The target is a DUF2249 domain-containing protein from Rhodanobacter.

Target sequence: MSANQTFHDLRAVDAAWPEYDLRQLPCPEPMQRALAVAGALAAGQAVQVLTPQKPLPLLDVLQARGLQTCVSALPDGGVCVLIRCPDHDGPTGA

Starting nanobody, numbered sequentially along the chain: QVQLQESGGGLVQPGGSLRLSCAASGDLSGVYAMGWYRQAPGHQRELVAVKYRHGPDEYTESVKGRFTISRDNARKMVYLQMNSLKPEDTAVYYCNAQKVDLRSKPGPLYDYWGQGTQVTVSS

In silico complex, binder last:
């Protein structure tokens, strides 16, 4: 499967993955919690984190660590960040 | 509950080498980082090296090029290879594991610590 098809796969399963609502936590806990939860993902696993706005610093770190992300708006405000560990050990050499 | 047991500390001459070992046991699910911290008398505990599940290893600047962190997942071991030791590396070295509880919402964060192992570099 290609990297583009992986994005579609993330959306297809996002309702089945655990959801962590971080919108109520005081700074800096949302970033710390999101990184910890994402950092614990095994291959093929995903989580959803809810943040009050698009979390650009978090997204940068997650991408640098080889994790996949998809951001979608929430109807009641804020965003959902779906975070997935690829099915195999990252893109080391591709 | 994570239990950590360090070994490998001791007395060494400047320029020498030591290898610290940390055995992890208990429930390791949710552990996203393991590493080494150190505390010298009169100083705060400081990061030495961390191996993350995802992303590059992290080292404090003063040990880059001299220390190497590694992990044996099958044996649940983390190692710190310390080369070119200097008197300023003298400290108690602690193994650390950072864990998130994936079953709770939002997941609490936990740090687990070993008892420490003394490293003394004496000229």
């Amino acid at each position: 499967m290609s990297a583009n098809q992986t994005f579609h796969d993330l959306r297809a399963v996002d309702a089945a993955w655990p959801e962590y609502d971080l919108r109520q936590l005081p700074c800096p806990e949302p970033m710390q919690r999101a990184l910890a939860v994402a950092g614990a993902l095994a291959a093929g696993q995903a989580v959803q984190v809810l943040t009050p706005q698009k979390p650009l610093p978090l997204l940068d770190v997650l991408q640098a660590r080889g994790l996949q992300t998809c951001v979608s708006a929430l109807p009641d405000g804020g965003v959902c960040v779906l975070i997935r560990c690829p099915d195999h050990d990252g893109p080391t050499g591709a | 509950q994570v239990q950590l047991q360090e070994s490998g500390g001791g007395l060494v001459q400047p320029g020498g080498s030591l290898r610290l070992s940390c055995a992890a046991s208990g429930d390791l699910s949710g552990v996203y980082a393991m590493g080494w911290y150190r505390q010298a008398p009169g100083h705060q505990r400081e990061l030495v090296a961390v191996k993350y599940r995802h992303g590059p290893d992290e080292y404090t600047e003063s040990v880059k090029g001299r220390f190497t962190i590694s992990r044996d997942n099958a044996r649940k071991m983390v190692y710190l290879q310390m080369n070119s030791l200097k008197p300023e590396d003298t400290a108690v070295y602690y193994c650390n594991a950072q864990k998130v509880d994936l079953r709770s919402k939002p997941g609490p964060l936990y740090d687990y610590w070993g008892q420490g192992t003394q490293v003394t570099v004496s000229s």

All structures and outcomes here come from computer predictions of the complex, not from measurements.

## Design 1: Gly55→Ala

Gly55, in the nanobody's CDR2, only grazes the target's Arg65. Gly55→Ala is a predicted loss for binding. The new methyl group rests against Arg65, but the nanobody's Arg53 loses contact with the target's Ala40, which may offset the gain. The starting sequence remains the working design.

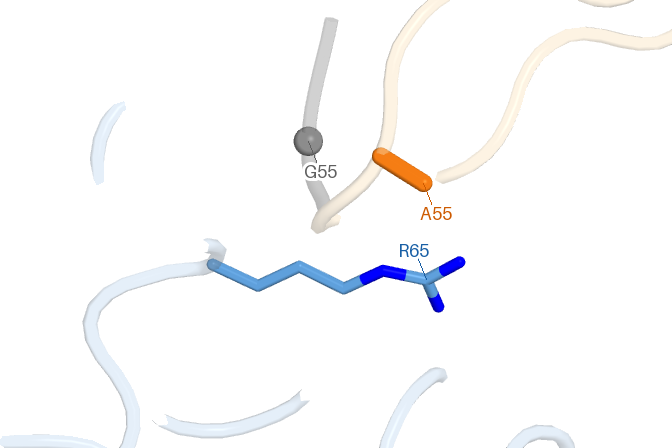
Gly55→Ala beside Arg65, with the old side chain in gray, the new one in orange and target residues in blue. Here and below, any dashes link polar atoms that lie close in one sampled model; the text goes by what most predictions agree on, which may be fewer bonds.

## Design 2: Tyr32→Leu

Tyr32, in CDR1, lies against the target's Ala36, Gly39 and Ala40. When Tyr32→Leu is introduced, predicted binding is greatly weakened. No reliable binding pose emerges. These small target residues form a shallow helical surface that probably suits a flat ring better than a branched chain.

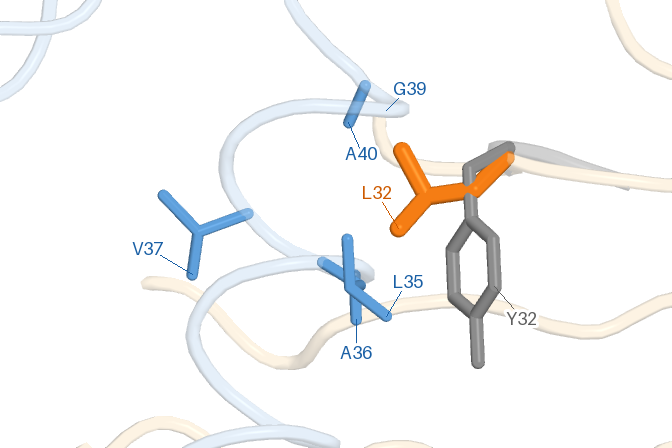
Tyr32→Leu laid onto the earlier design's pose, near the target's Ala36, Gly39 and Ala40.

## Design 3: Gly30→Arg

Gly30, also in CDR1, just brushes the target's Ala40. The bottom line on Gly30→Arg is much poorer predicted binding. The nanobody cannot be placed with confidence, perhaps because this position has little room or needs glycine's backbone freedom.

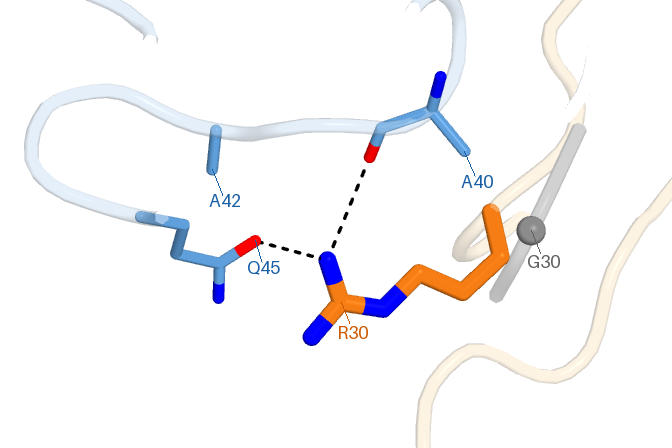
Gly30→Arg near the target's Ala40, Ala42 and Gln45.

## Design 4: Leu102→Trp

Leu102, in CDR3, touches the target's Ala40 and hydrogen-bonds through its backbone to the target's Tyr20. With Leu102→Trp, affinity is expected to fall sharply. The binding pose becomes uncertain, and tryptophan may be too bulky for a spot that leucine fits.

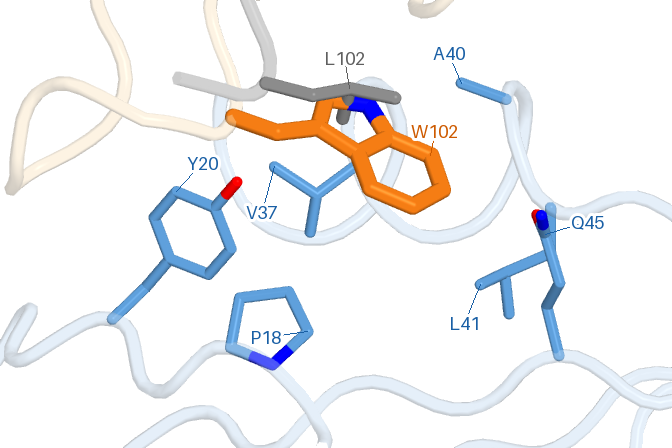
Leu102→Trp near the target's Tyr20, Val37, Ala40 and Leu41.

## Design 5: His54→Pro

His54, in CDR2, contacts the target's Gly39, Leu67 and Cys85 and hydrogen-bonds to the backbone of its Leu41. The His54→Pro variant's predicted affinity sinks below that of the working design. No dependable pose is found. Proline cannot donate a hydrogen bond and restricts the backbone, and either could unsettle this loop.

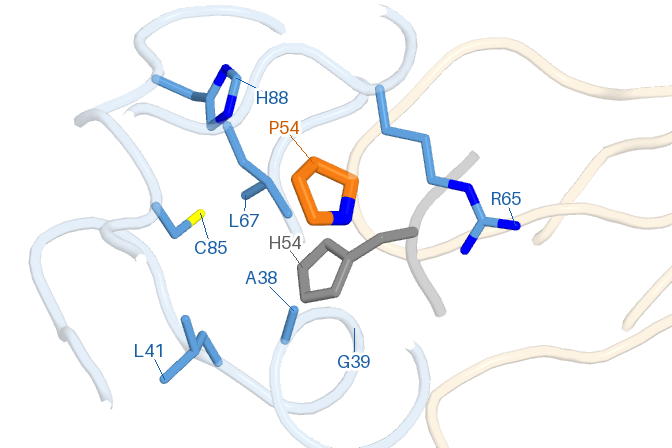
His54→Pro near the target's Gly39, Leu41, Leu67 and Cys85.

## Design 6: Gly30→Phe

An aromatic ring now replaces the CDR1 glycine that skims the target's Ala40. Gly30→Phe greatly weakens predicted binding. The pose is again unresolved. Since a hydrophobic side chain fares like a charged one here, size or backbone geometry seems to matter more than charge.

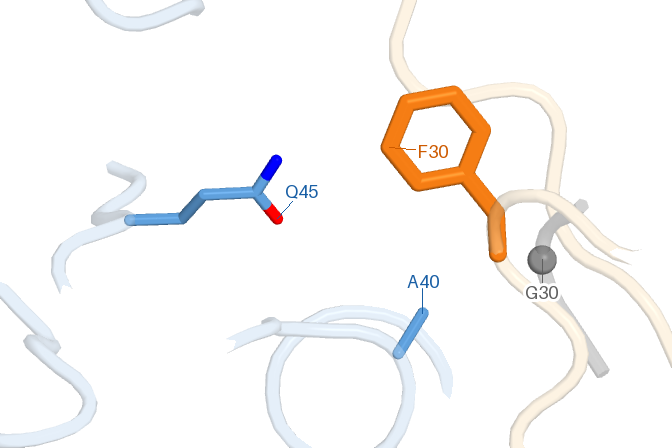
Gly30→Phe near the target's Ala40 and Gln45.

## Design 7: Tyr32→Arg

The nanobody's Tyr32 covers the target's Ala36, Gly39 and Ala40. Tyr32→Arg looks like a large loss for predicted binding. The complex has no trustworthy arrangement. The patch offers arginine no opposite charge, and a flexible chain probably covers it less well than a ring.

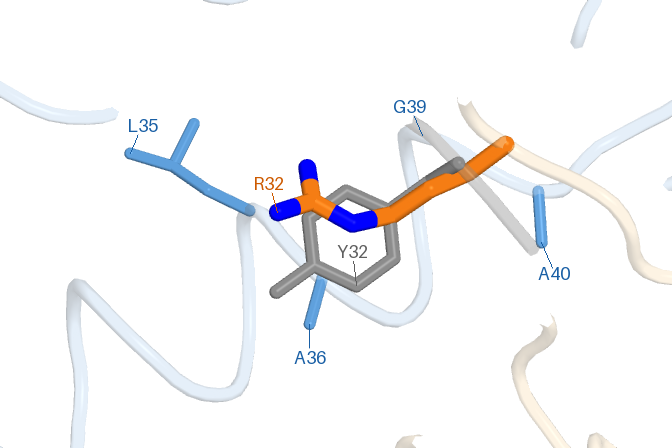
Tyr32→Arg near the target's Leu35, Ala36, Gly39 and Ala40.

## Design 8: Pro106→Thr

Pro106, in CDR3, leans on the target's Leu25, and its backbone hydrogen-bonds to the target's Arg33. When Pro106→Thr is introduced, predicted binding is greatly improved.

Threonine gives up Leu25 but keeps the backbone bond and adds a side-chain hydrogen bond to Arg33. Next door, the nanobody's Lys105 trades contacts with the target's Glu19 and Tyr20 for a backbone-to-backbone hydrogen bond with Asp21, while Gly107 in the same loop loses its bond to Arg33. A small polar residue in place of rigid proline may let the loop settle against the target's strand. This becomes the working design.

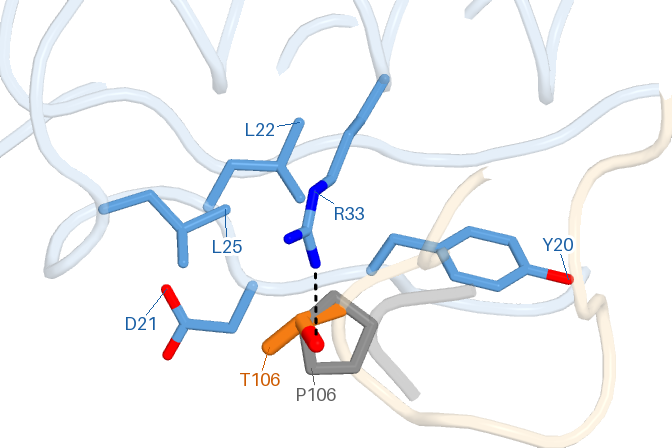
Pro106→Thr near the target's Asp21, Leu25 and Arg33.

## Design 9: Gly30→Trp

The nanobody's Gly30 makes only glancing contact with the target's Ala40. For Gly30→Trp, the verdict is far poorer predicted binding. As with arginine and phenylalanine, no clear pose results, suggesting that this part of CDR1 cannot accommodate a large side chain.

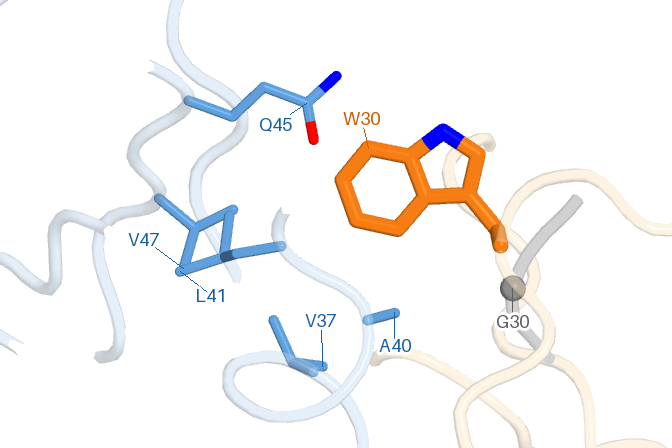
Gly30→Trp near the target's Val37, Ala40, Leu41 and Gln45.

## Design 10: Ser104→Ala

Ser104, in CDR3, is at the fringe of contact with the target's Tyr20. With Ser104→Ala, predicted affinity stays about where it is. Alanine is just as peripheral, so the serine hydroxyl probably contributes little. The working design keeps serine.

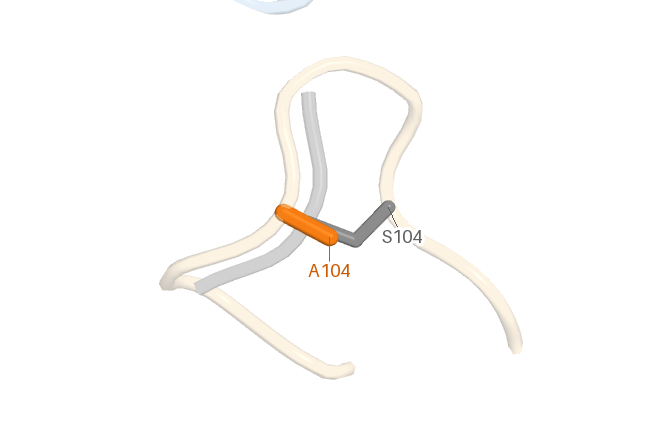
Ser104→Ala, with no target residue close enough to be drawn.

## Design 11: Val100→Ile

Val100, in CDR3, nestles against the target's Ala36 and Val37. The Val100→Ile variant's predicted affinity drops far below that of the working design. Its pose is uncertain. Isoleucine is only one carbon larger, which suggests that the fit against this helix is already tight.

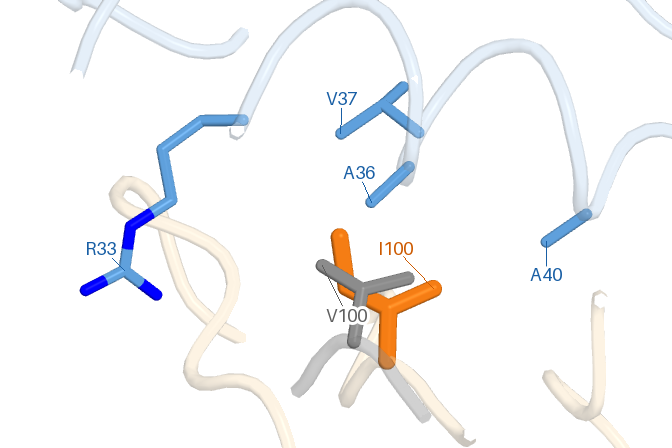
Val100→Ile near the target's Arg33, Ala36, Val37 and Ala40.

## Design 12: Leu102→Lys

In the working design, the nanobody's Leu102 engages the target's Tyr20 through a backbone hydrogen bond. Leu102→Lys weakens predicted binding. That bond survives, and the nanobody's Arg53 and Leu109 even gain contacts with the target's Gly39 and Ala36, respectively, so the contacts do not explain the loss. Together with the tryptophan result, it hints at a preference for a medium-sized nonpolar residue.

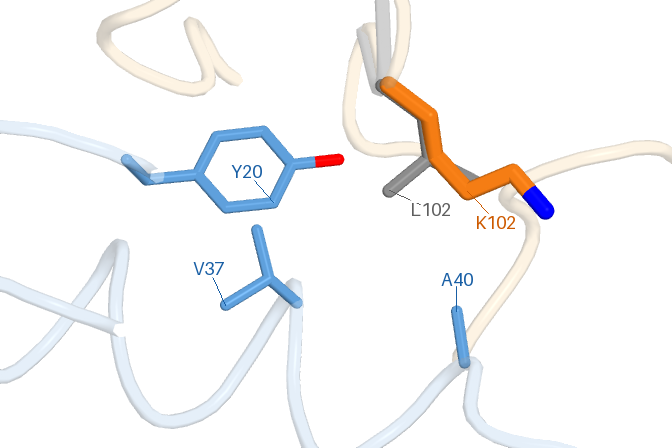
Leu102→Lys near the target's Tyr20, Val37 and Ala40.

## Design 13: Gly107→Leu

Gly107, in CDR3, hardly reaches the target's Tyr20 and Arg33. Gly107→Leu is a predicted gain for binding. Leucine fits against the target's Tyr20, Leu22, Arg33 and Val37, although the nanobody's Thr106 loses its side-chain bond to Arg33. Filling this largely hydrophobic space between strand and helix probably outweighs that cost. The working design now carries Thr106 and Leu107.

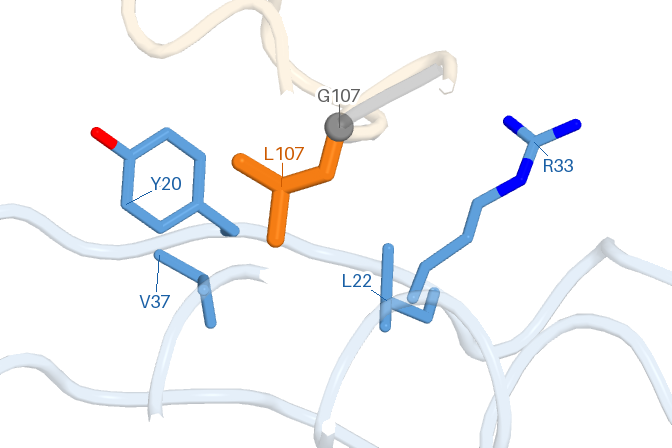
Gly107→Leu among the target's Tyr20, Leu22, Arg33 and Val37.

## Design 14: Thr106→Glu

The nanobody's Thr106 now holds the target's Arg33 by a backbone hydrogen bond alone. When Thr106→Glu is introduced, predicted binding is weakened. Glutamate keeps that bond but forms no salt bridge with the arginine. The contacts leave the loss unexplained, though a longer, negative side chain may sit poorly near the target's Asp21.

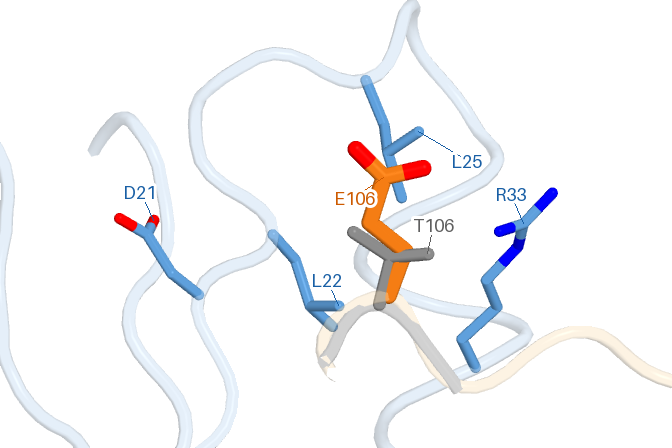
Thr106→Glu near the target's Asp21, Leu22, Leu25 and Arg33.

## Design 15: Lys105→Met

Lys105, in CDR3, shares a backbone-to-backbone hydrogen bond with the target's Asp21. The upshot of Lys105→Met is essentially unaffected predicted binding. Methionine preserves the bond and adds contacts with the target's Tyr20 and Asp21, so the backbone appears to do the important work here. Lysine stays.

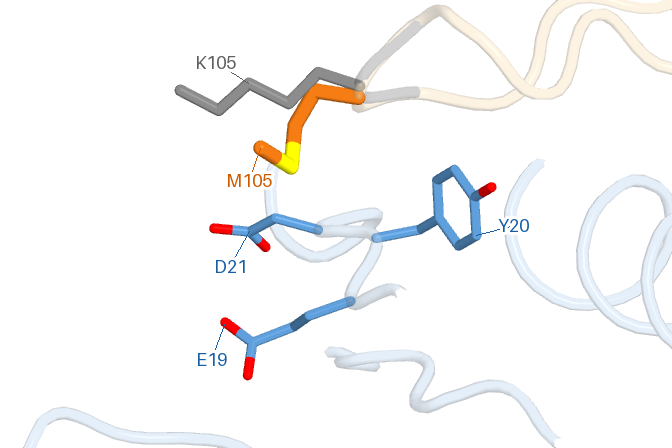
Lys105→Met beside the target's Glu19, Tyr20 and Asp21.

## Design 16: Gly55→Ala

The nanobody's Gly55 still only grazes the target's Arg65, and its mutation is now repeated alongside Thr106 and Leu107. With Gly55→Ala, affinity is expected to increase.

Alanine again rests against Arg65, but this time the nanobody's Arg53 gains a hydrogen bond to the backbone of the target's Leu41. The altered CDR3 may seat the nanobody slightly differently, which would explain why the same mutation fares worse in the starting sequence. Ala55 joins the working design.

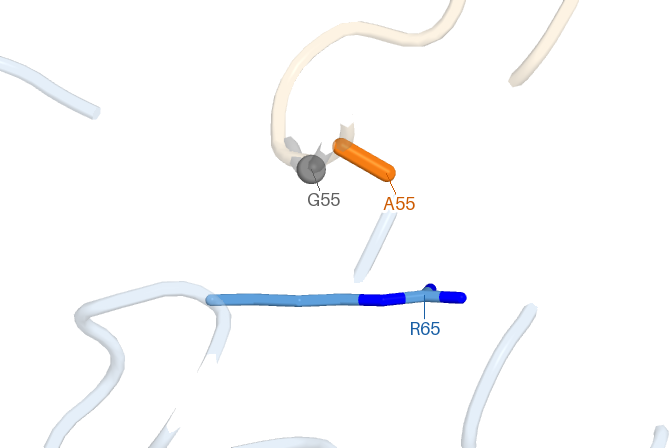
Gly55→Ala beside the target's Arg65.

## Design 17: Tyr32→Lys

The nanobody's Tyr32 still spans the target's Ala36, Gly39 and Ala40. The Tyr32→Lys variant's predicted affinity falls far below that of the working design. Lysine reaches the same residues, but in CDR3, Leu107 loses the target's Leu22 and Leu109 loses its Gln32. The ring may therefore help position the whole nanobody in a way a flexible chain cannot.

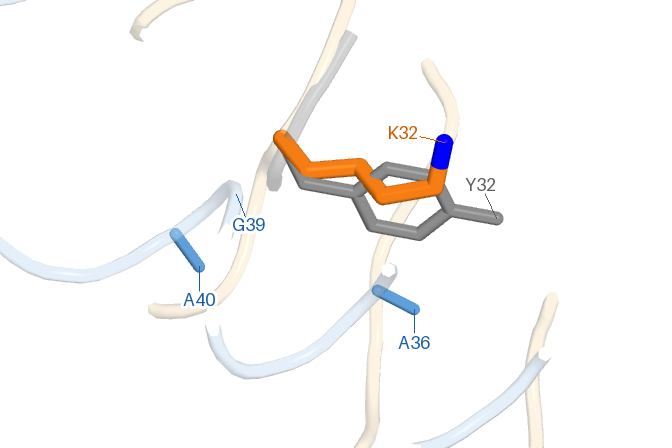
Tyr32→Lys against the target's Ala36, Gly39 and Ala40.

## Design 18: Tyr32→Ile

Isoleucine now replaces the CDR1 tyrosine lying over the target's Ala36, Gly39 and Ala40. Tyr32→Ile severely weakens predicted binding. No convincing pose remains. As with leucine, hydrophobicity alone seems unable to substitute for tyrosine's broad, flat shape.

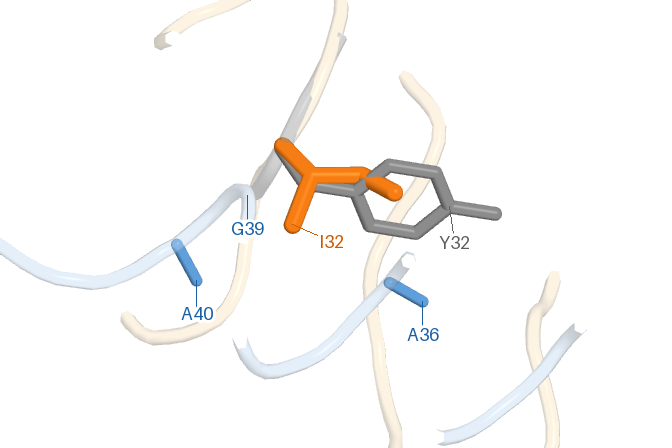
Tyr32→Ile laid onto the earlier design's pose, near the target's Ala36, Gly39 and Ala40.

## Design 19: Leu107→Glu

The nanobody's Leu107 fills the space among the target's Tyr20, Leu22, Arg33 and Val37. Leu107→Glu amounts to a large predicted loss for binding. The nanobody no longer docks reliably. Burying a negative charge among mostly nonpolar groups probably costs more than nearby Arg33 can repay.

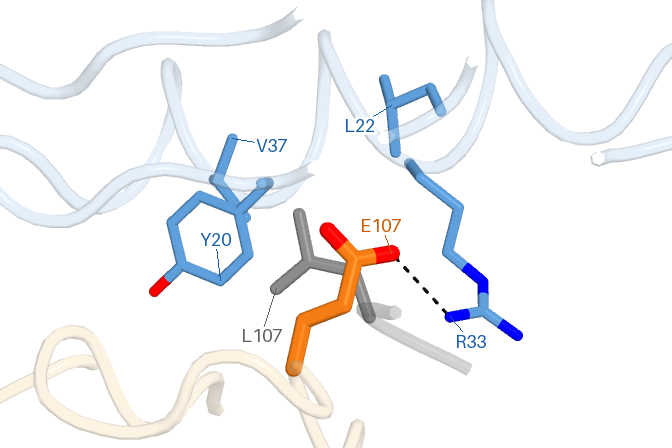
Leu107→Glu near the target's Tyr20, Leu22, Arg33 and Val37.

## The final design

The best overall is design 16, which carries Gly55→Ala, Pro106→Thr and Gly107→Leu. Its interface is modelled with confidence, and its predicted binding is far better than that of the starting nanobody.

Final sequence: QVQLQESGGGLVQPGGSLRLSCAASGDLSGVYAMGWYRQAPGHQRELVAVKYRHAPDEYTESVKGRFTISRDNARKMVYLQMNSLKPEDTAVYYCNAQKVDLRSKTLPLYDYWGQGTQVTVSS

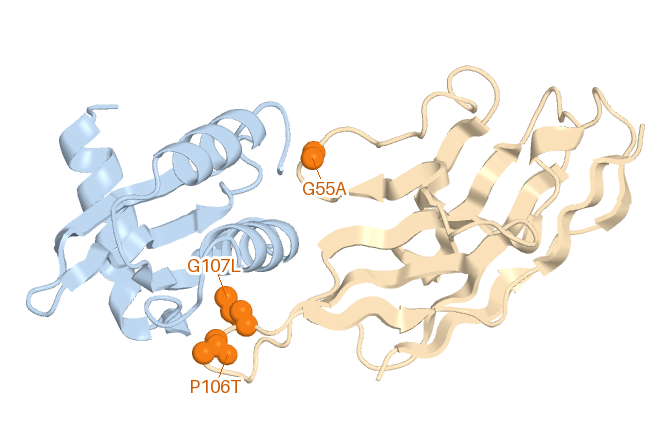
The whole final complex, with the target in pale blue, the nanobody in pale orange and the side chains that differ from the start as orange spheres.

## What this target wants

The predictions favor close nonpolar contact with the target's helix from Gln32 to Ala40. On the nanobody, that means a flat tyrosine at 32, a compact valine at 100 and a leucine at 107 to fill the space beside the target's Tyr20, Leu22, Arg33 and Val37. The nanobody's Leu109 also lies on this helix, though it is not tested by mutation.

Hydrogen bonds flank this core. The backbones of the nanobody's Leu102, Lys105 and Thr106 engage the target's Tyr20, Asp21 and Arg33, respectively. Leucine is preferred at 102 and threonine at 106, while 104 and 105 each tolerate the replacement tried. In CDR2, Arg53 and His54 bond to the backbone of the target's Leu41, and alanine at 55 is favored only once the CDR3 mutations are present.

The predictions disfavor large side chains at nanobody position 30, aliphatic or positively charged replacements at 32, proline at 54 or 106, extra bulk at 100, tryptophan or lysine at 102, and glutamate at 106 or 107.